# Binder Design Against a Flavobacterium BACON Domain-Containing Protein

The target was a BACON domain-containing protein from Flavobacterium.

Target sequence: MSKIRVYFTFLLIGFSIISCDRNEDGKADDDIKLSKKDIIMESSQSSYTVETRSTDYWLNEIFLDGKATDLSTINNLGKNWIVVHPEYQVERKEDGKKIVITMNKNNSNADRILMITLQHGNYFDGIRVTQKK

Starting minibinder sequence: SEFERIIEELRRAFERGDYQEARRILEEHKGELSIEKLEEIAERLIEFLGPKAAFFLLASFLYEVPKEPGEEERAREIFFALLESYAEAQ

Structure prediction before any mutation:
């Protein structure tokens, strides 16, 4: 029995029949306004800068391939911080207007996914970085 | 059951749009959660809240909860299934 088959079925069906009595857009304004949410980076070490039009958000989580990074060494609620990890670095700078993502060289045989989640109030958004093998 | 009570508390928090409360509920019950239970919670949350809320609530708990041998791969599979469901919904 394949666990993946169960998830495929769930994913394919859910969007065809989802409906609400009315749209829910009044609950979730884009309070962050990321300049880019999906980033493809090459295998070599490189950096990418994402800009935000709002500065009133905070860092929620960072995942590398589903493994959360311990954020206890920084003030993740602040507008200026740096997260240093053996495989990447994520910095928030310029009073919260920029997020600079650096990926170290990918020495594995697979694409790596870095997911940075951000929050303001009850609004969530994220930056997905796919680093090629 | 205690599990169904947790599901109902989560549903009520989301009806109020209170993601911080939903996160607190999961944190309070983290010791009672497992990968199997998180998978069921994910299915329920997608049904009544959509995949974005499900991903943002559950992703860290998939990493944090205690795991039996072999469940780390299952947790990774669930994480990426939620992430793809969120990406498809955009």
């Amino acid at each position: 029995m394949s666990k993946i088959r169960v998830y495929f079925t769930f994913l394919l069906i859910g969007f065809s029949i989802i409906s609400c009595d009315r749209n829910e857009d009044g609950k979730a304004d884009d309070d962050i306004k990321l300049s880019k949410k999906d980033i493809i980076m090459e295998s070599s070490q490189s950096s990418y800068t994402v800009e935000t039009r709002s500065t009133d958000y905070w860092l929620n989580e960072i995942f590398l391939d589903g493994k959360a990074t311990d954020l206890s060494t920084i003030n993740n609620l602040g507008k200026n911080w740096i997260v240093v990890h053996p495989e990447y670095q994520v910095e928030r700078k310029e009073d919260g207007k920029k997020i600079v993502i650096t990926m170290n060289k990918n020495n594995s045989n697979a694409d790596r996914i870095l997911m940075i989640t951000l929050q303001h109030g009850n609004y969530f958004d994220g930056i997905r970085v796919t680093q090629k093998k | 059951s205690e599990f169904e009570r947790i599901i109902e508390e989560l549903r009520r928090a989301f009806e109020r749009g209170d993601y911080q409360e939903a996160r607190r509920i999961l944190e309070e019950h983290k010791g009672e959660l497992s990968i199997e239970k998180l998978e069921e919670i994910a299915e329920r949350l997608i049904e009544f809240l959509g995949p974005k809320a499900a991903f943002f609530l559950l992703a860290s708990f998939l990493y944090e909860v205690p795991k039996e041998p072999g469940e780390e791969e299952r947790a990774r599979e669930i994480f990426f299934a939620l992430l793809e469901s969120y990406a498809e919904a955009q």

All structures and changes in binding described here came from computation, not from measurement.

## Binder helices 4 and 5 and their surroundings

The first mutant combined p.Tyr19Leu, p.Arg74Tyr and p.Phe79Leu, and it greatly underperformed the starting design in silico. No reliable binding mode emerged. Originally, binder Tyr19 in helix 2 had rested against target Asn122 and Phe124, and binder Phe79 in helix 5 against target Phe63 and Gly66, while Arg74 had no stable partner on the target. Leucine lacks a flat ring face, so the aromatic losses were plausible causes, though their effects could not be separated. The starting sequence remained the working design.

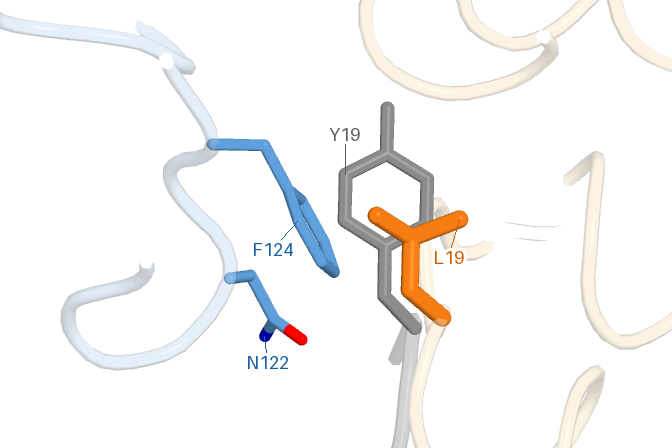
The p.Tyr19Leu mutation laid onto the earlier pose near target Asn122 and Phe124, with the old side chain gray, the new one orange and target residues blue. Each close-up shows one of several predicted models, with close polar atoms joined by dashes; the discussion ignores those that don't recur across predictions.

With p.Ile46Val, p.Ala59Leu and p.Gln90Gly, the next mutant underperformed by a wide margin in silico. It could not be placed confidently and was dropped. Binder Ile46 had made no consistent target contact, and the terminal Gln90 had only grazed target Lys37. Ala59 in helix 4, however, had sat against target Phe63. An alanine contact implies a close approach of the backbone, so leucine may have lacked room.

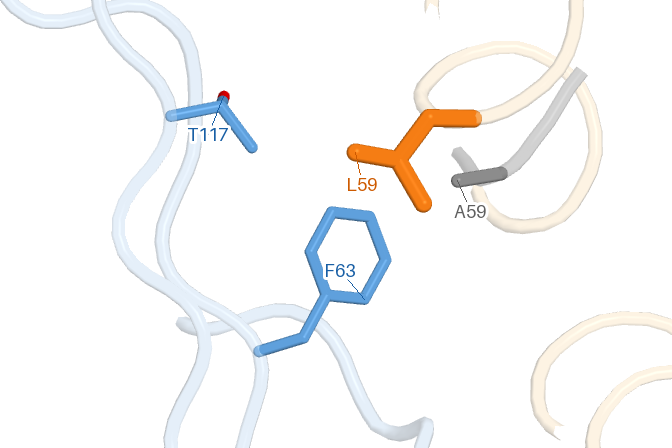
The p.Ala59Leu mutation beside target Phe63 and Thr117.

A mutant carrying p.Ala53Leu, p.Glu71Asp and p.Arg76Gln outperformed the working design in silico. Binder Ala53 had made no lasting contact, whereas leucine reached from helix 4 to the ring of target Phe124. In helix 5, Arg76 had merely brushed target Asp65, but glutamine, whose amide suits a peptide group, hydrogen-bonded to that residue's backbone. Position 71 stayed out of the interface. As the pose shifted, binder Tyr63 exchanged target Ala68 for Gly66. Either new side-chain interaction could have helped, and all three mutations entered the working design.

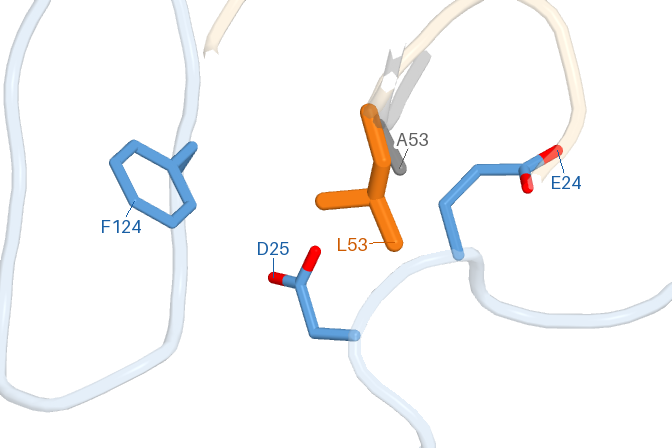
The p.Ala53Leu mutation with target Glu24, Asp25 and Phe124.

On its own, p.Ser85Val performed on a par with the working design in silico. The binder's serine had lain just within reach of Phe8 and Leu12 in the target's N-terminal helix, and the more hydrophobic valine settled against Phe8. Meanwhile the binder moved, parting its Tyr19 from target Phe124 and its Tyr86 from target Met115. Gains and losses may have cancelled, and serine stayed.

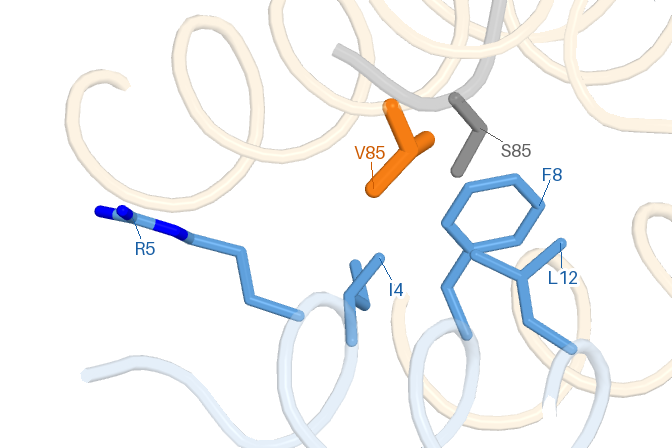
The p.Ser85Val mutation near target Ile4, Arg5, Phe8 and Leu12.

Together, p.Lys52His, p.Glu77Phe and p.Leu83Gln underperformed severely in silico. Binder His52 preserved the lysine's hydrogen bond to the backbone of target Phe124, and Phe77 found a new partner in target Leu11. Gln83, though, only skimmed target Ile113, Met115 and Arg128, where leucine had packed against the latter two. In the altered pose, binder Leu53 left target Phe124, binder Ala59 and Ser60 left target Phe63, and binder Glu64 approached the like charge of target Glu61. New backbone hydrogen bonds from binder residues 19 and 20 to target Asn122 apparently could not compensate, and the mutant was discarded.

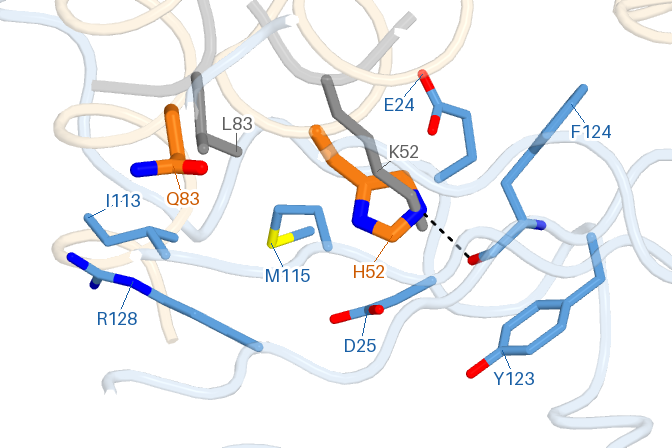
The p.Lys52His and p.Leu83Gln mutations among target Ile113, Met115, Phe124 and Arg128.

## The target's strands and adjoining loops

The mutant with p.Tyr19Asn, p.Arg23Asn and p.Phe56Asn heavily underperformed in silico, yielding no dependable model of the complex. Binder Tyr19 had covered target Asn122 and Phe124, and Phe56 had lain across target Thr117, Phe124 and Asp125. Binder Arg23 had been only marginally engaged with target Asn60 and Phe124. Small, polar asparagines probably could not replace the rings around Phe124, and none was retained.

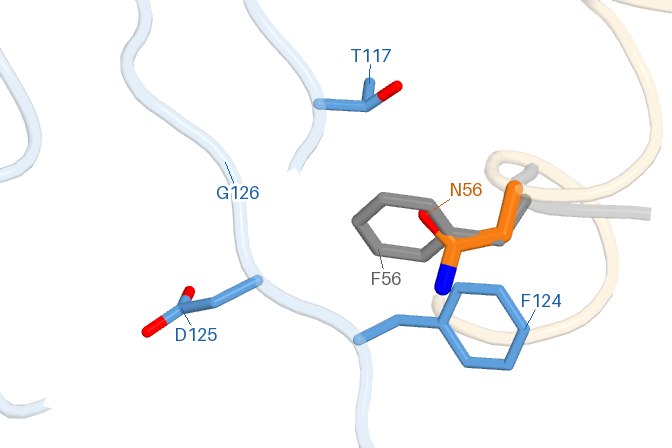
The p.Phe56Asn mutation laid onto the earlier pose beside target Thr117, Phe124, Asp125 and Gly126.

Combining p.Ile41Leu, p.Leu49Val and p.Phe79Tyr gave a mutant that outperformed the working design in silico. Binder positions 41 and 49, in helix 3, had no persistent target contact before or after. Tyr79 kept the phenylalanine's packing against target Phe63 and Gly66 and extended it to Asp65. A ring with a polar tip seemed suited to this junction of an aromatic side chain and a polar loop. The shifted pose also restored binder Tyr19's backbone hydrogen bond to target Asn122, while binder Ser60 left target Phe63. Indirect effects from helix 3 remained possible, and all three mutations were carried forward.

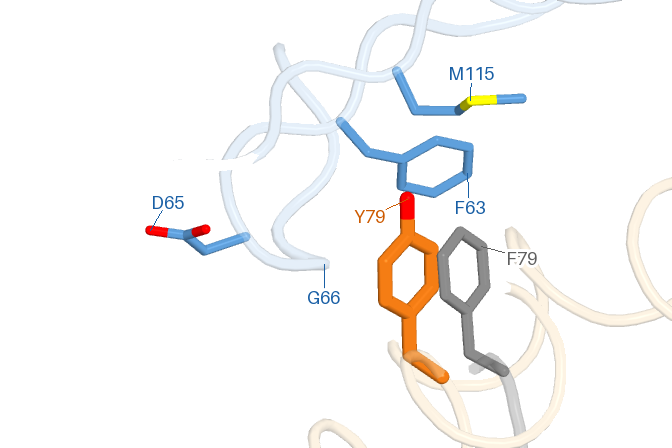
The p.Phe79Tyr mutation with target Phe63, Asp65, Gly66 and Met115.

Next came p.Ile46Leu, p.Lys52Tyr and p.Phe55Val, a set that underperformed markedly in silico. Its position on the target was uncertain, so only the old contacts offered clues. Binder Ile46 had not been steadily engaged, but Lys52 had hydrogen-bonded to the backbone of target Phe124, and Phe55 had leaned on target Met115. Aromatic rings pair well with methionine, and valine may have been too short to substitute. A rigid tyrosine at 52 could also have interfered. The working design stood.

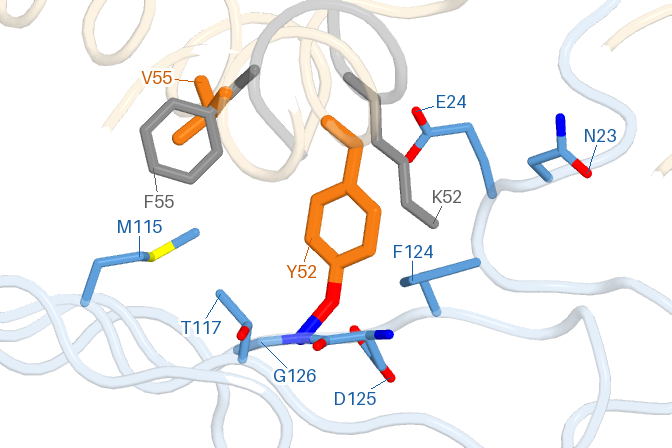
The p.Lys52Tyr and p.Phe55Val mutations near target Met115, Thr117, Phe124 and Asp125.

The single mutation p.Ser60Lys outperformed the working design by a large margin in silico. Like the serine before it, this helix 4 lysine packed against target Glu61, but it brought a longer chain and a positive charge to that acidic strand residue. The pose adjusted, and binder Arg23 gained a salt bridge to Glu61 and packing against target Asn60. Binder Tyr63 and Tyr86 gave up target Gly66 and Met115, respectively. Lys60 formed no salt bridge itself, so its benefit probably came from general charge complementarity and the repositioning of Arg23. It joined the working design.

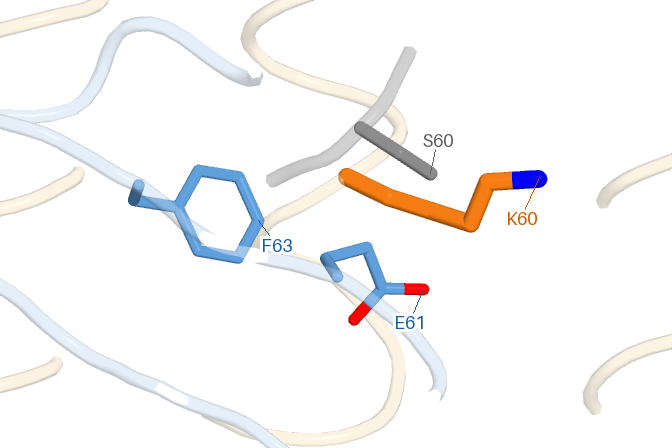
The p.Ser60Lys mutation beside target Glu61 and Phe63.

## The C-terminal end of binder helix 5

Introducing p.Glu88Leu left the design essentially level in silico. The binder's glutamate had grazed target Leu12, and leucine likewise only grazed target Leu11, apparently too distant to bury much surface. A salt bridge appeared between binder Lys52 and target Asp25 without a clear predicted benefit. The mutation was not kept.

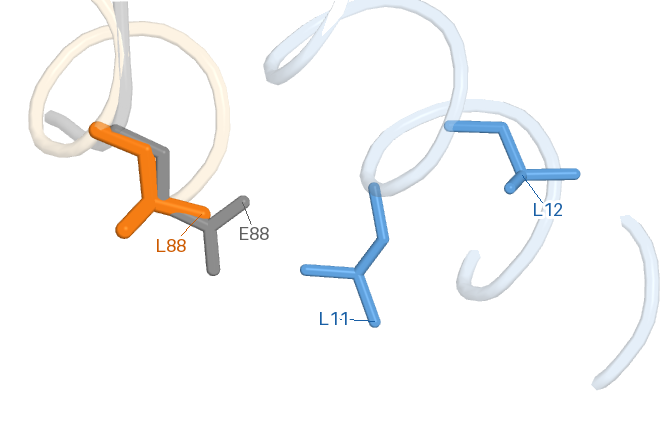
The p.Glu88Leu mutation near target Leu11 and Leu12.

The p.Tyr86Phe mutant roughly matched the working design in silico. Binder Tyr86 had hydrogen-bonded to target Asp125 at the outset, but by now it lay only loosely near Asp125 and Gly126. Phenylalanine made no stable contact, while a shift brought binder Gln20 against target Asn122. The hydroxyl seemed to contribute little in this pose, although tyrosine was retained.

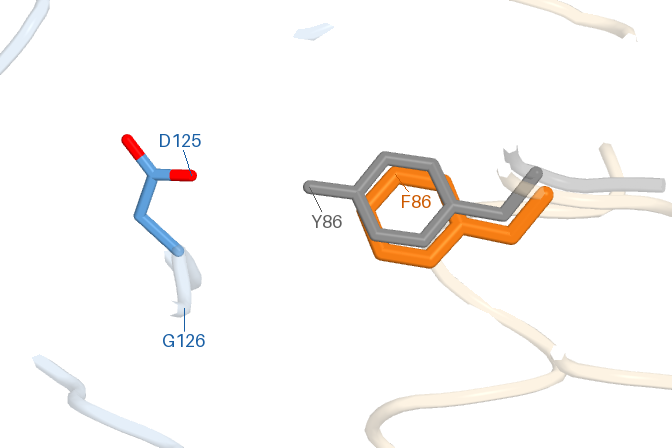
The p.Tyr86Phe mutation near target Asp125 and Gly126.

## The target's N-terminal helix and the patch around Glu61

A mutant bearing p.Arg23Pro, p.Glu43Arg and p.Ile78Phe underperformed substantially in silico. Binder Pro23 lost the arginine's salt bridge to target Glu61 and its packing on Asn60. Proline also lacks a backbone NH and may have distorted helix 2. Binder Arg43 abandoned the glutamate's contacts with target Tyr7 and Leu11, while position 78 switched from target Ile4 to Phe8. In the new pose, binder Lys60 reached target Phe63, and binder Tyr63 traded target Ala68 for Gly66. Proline was a reasonable but unisolated suspect, and the set was rejected.

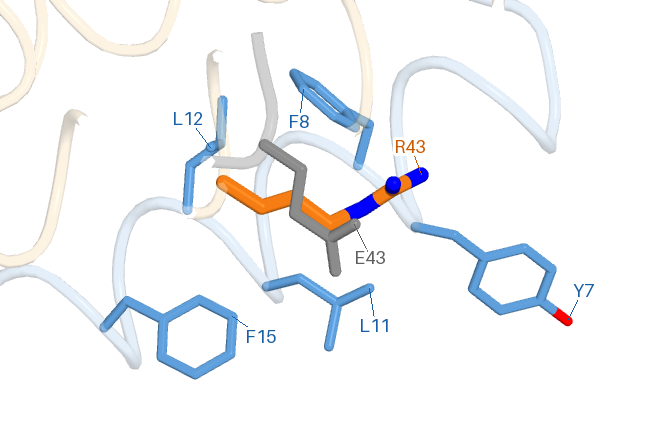
The p.Glu43Arg mutation facing target Tyr7, Phe8, Leu11, Leu12 and Phe15.

In silico, the combination of p.Glu39Ser, p.Ala59Glu and p.Glu88Arg greatly underperformed. Binder Ser39 lost the glutamate's contact with target Ile4, and Arg88 lost a faint one with target Leu12. Glu59 still met target Phe63 and added packing and a hydrogen bond with Thr117, but it put bulk and negative charge near target Glu61. Binder Arg23 moved from target Asn60 and Glu61 to Phe124, which binder Tyr19 left. The new hydrogen bond may thus have come at the price of a better arrangement, and nothing was carried forward.

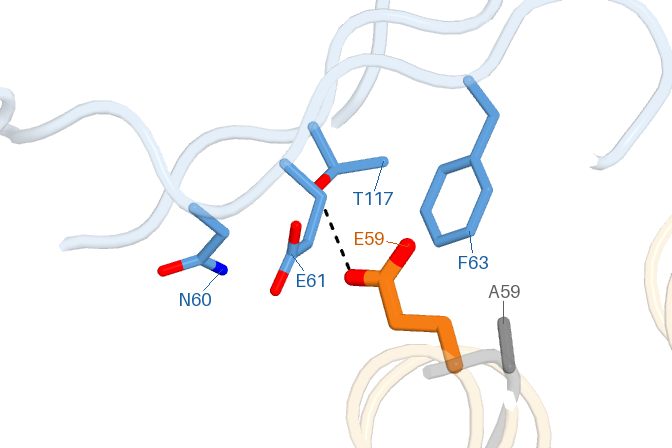
The p.Ala59Glu mutation among target Asn60, Glu61, Phe63 and Thr117.

Another mutant joined p.Glu39Asp, p.Lys52Phe and p.Ala59Tyr, and it underperformed drastically in silico. No trustworthy pose was found. Binder Glu39 had touched target Ile4, and phenylalanine at 52 could not supply a side-chain hydrogen bond to the backbone of target Phe124. Tyrosine at 59 demanded far more space against target Phe63 than alanine had. Crowding would fit the leucine and glutamate results there too, although each had come with other mutations. The working design was unchanged.

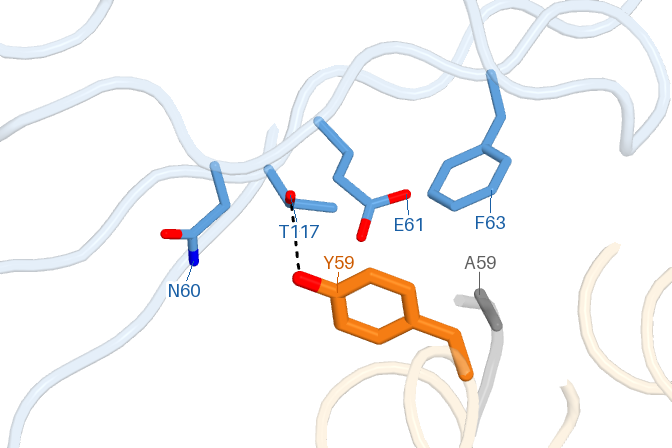
The p.Ala59Tyr mutation beside target Asn60, Glu61, Phe63 and Thr117.

The set p.Pro51Val, p.Ala81Leu and p.Leu83Asn performed about equally to the working design in silico. Binder positions 51 and 81 kept their respective partners, target Phe15 and Phe8. Asn83 exchanged the leucine's packing on target Met115 and Arg128 for a hydrogen bond to Arg128. Binder Gln20, Tyr86 and Ala87 gained contacts with target Asn122, Met115 and Arg128, respectively, while binder Lys52 lost its hydrogen bond and Phe80 left target Ile113. Polarity at 83 was therefore tolerable here, perhaps because asparagine found a bond that glutamine had not. The set was not adopted.

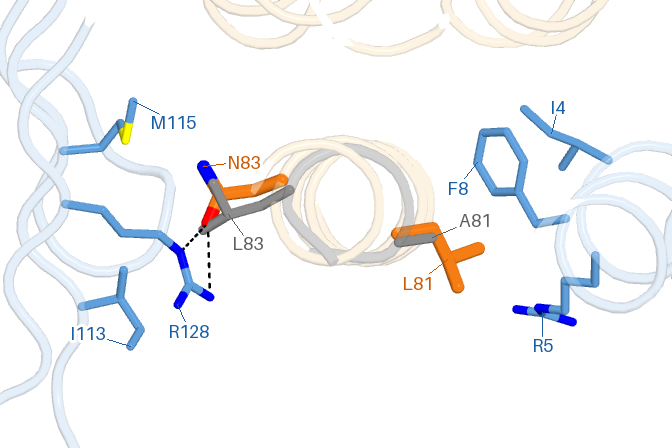
The p.Leu83Asn and p.Ala81Leu mutations with target Phe8, Ile113, Met115 and Arg128.

With p.Asp18Phe, p.Glu88Met and p.Ala89Arg, the design underperformed sharply in silico. Binder Met88 packed on target Leu12, which glutamate had only brushed. Position 89, previously unengaged, now met target Phe15 and hydrogen-bonded to Ser19, but its arginine also approached the positive charge of target Arg22. Binder Phe18 lost the aspartate's slight contact with target Asn122. Beside it, binder Tyr19 released target Asn122's hydrogen bond and Phe124's ring, and binder Gln20 left target Gly121. Repulsion and the loosened loop may have outweighed the gains, and the mutant was set aside.

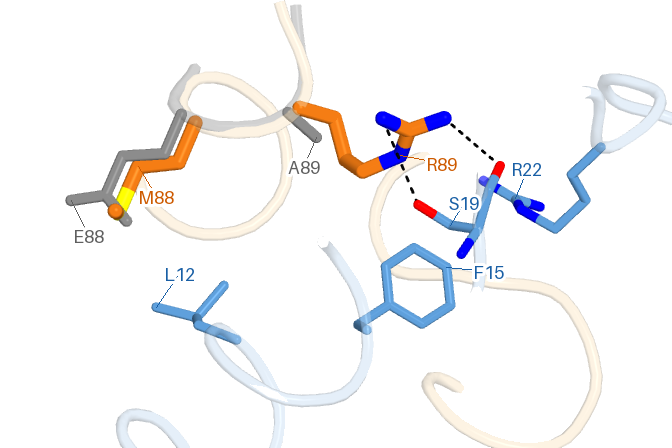
The p.Ala89Arg and p.Glu88Met mutations near target Leu12, Phe15, Ser19 and Arg22.

Alone, p.Glu43Gln neither outperformed nor underperformed appreciably in silico. The binder's helix 3 glutamate had rested on target Tyr7 and Leu11, whereas glutamine held no consistent contact. That packing therefore seemed dispensable, and its loss was unlikely to explain the earlier result with arginine. Glutamate stayed.

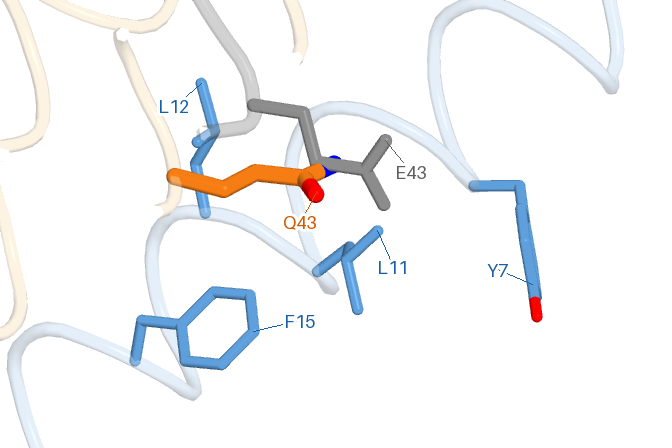
The p.Glu43Gln mutation near target Tyr7, Leu11, Leu12 and Phe15.

## The whole interface

The best design overall was the one completed by p.Ser60Lys, which also carried p.Ile41Leu, p.Leu49Val, p.Ala53Leu, p.Glu71Asp, p.Arg76Gln and p.Phe79Tyr. It far outperformed the starting design in silico, with a confidently predicted interface.

Final sequence: SEFERIIEELRRAFERGDYQEARRILEEHKGELSIEKLEELAERLIEFVGPKLAFFLLAKFLYEVPKEPGDEERAQEIYFALLESYAEAQ

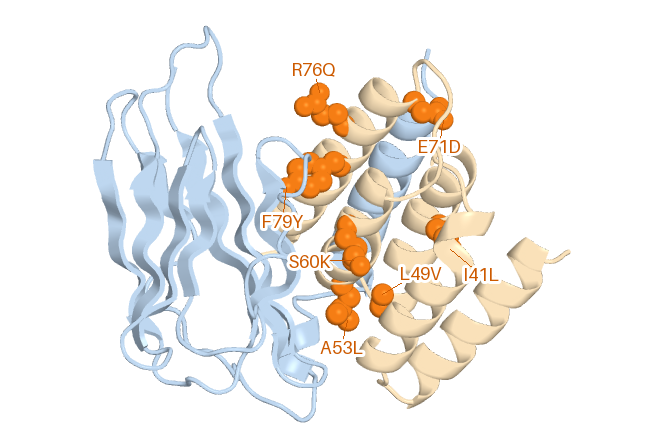
The final complex, with the target pale blue, the binder pale orange and side chains that differ from the start shown as orange spheres.

The predictions favored positive charge near target Glu61, supplied by binder Lys60 and Arg23, with Lys60 the only gain traced to a single mutation. They also favored aromatic and hydrophobic cover over the strands: binder Tyr19, Leu53 and Phe56 around target Phe124, Phe55 and Leu83 on target Met115, and Phe80 on target Ile113. Against target Phe63, they favored a small residue at binder position 59 and a ring at 79. Polar groups fitted exposed backbone, with binder Gln76 bonding to target Asp65, Lys52 to target Phe124, and the main chain at 17, 19 and 20 to target Asn122.

The target's N-terminal helix contacted binder residues including Ile46, Pro51, Ile78 and Leu82, but added packing on it brought no clear predicted gain. On evidence from combined mutations, the predictions favored avoiding bulk at binder position 59, aromatics at 52, proline at 23, loss of the rings at 19, 55, 56 or 79, and like charges near target Glu61 or Arg22.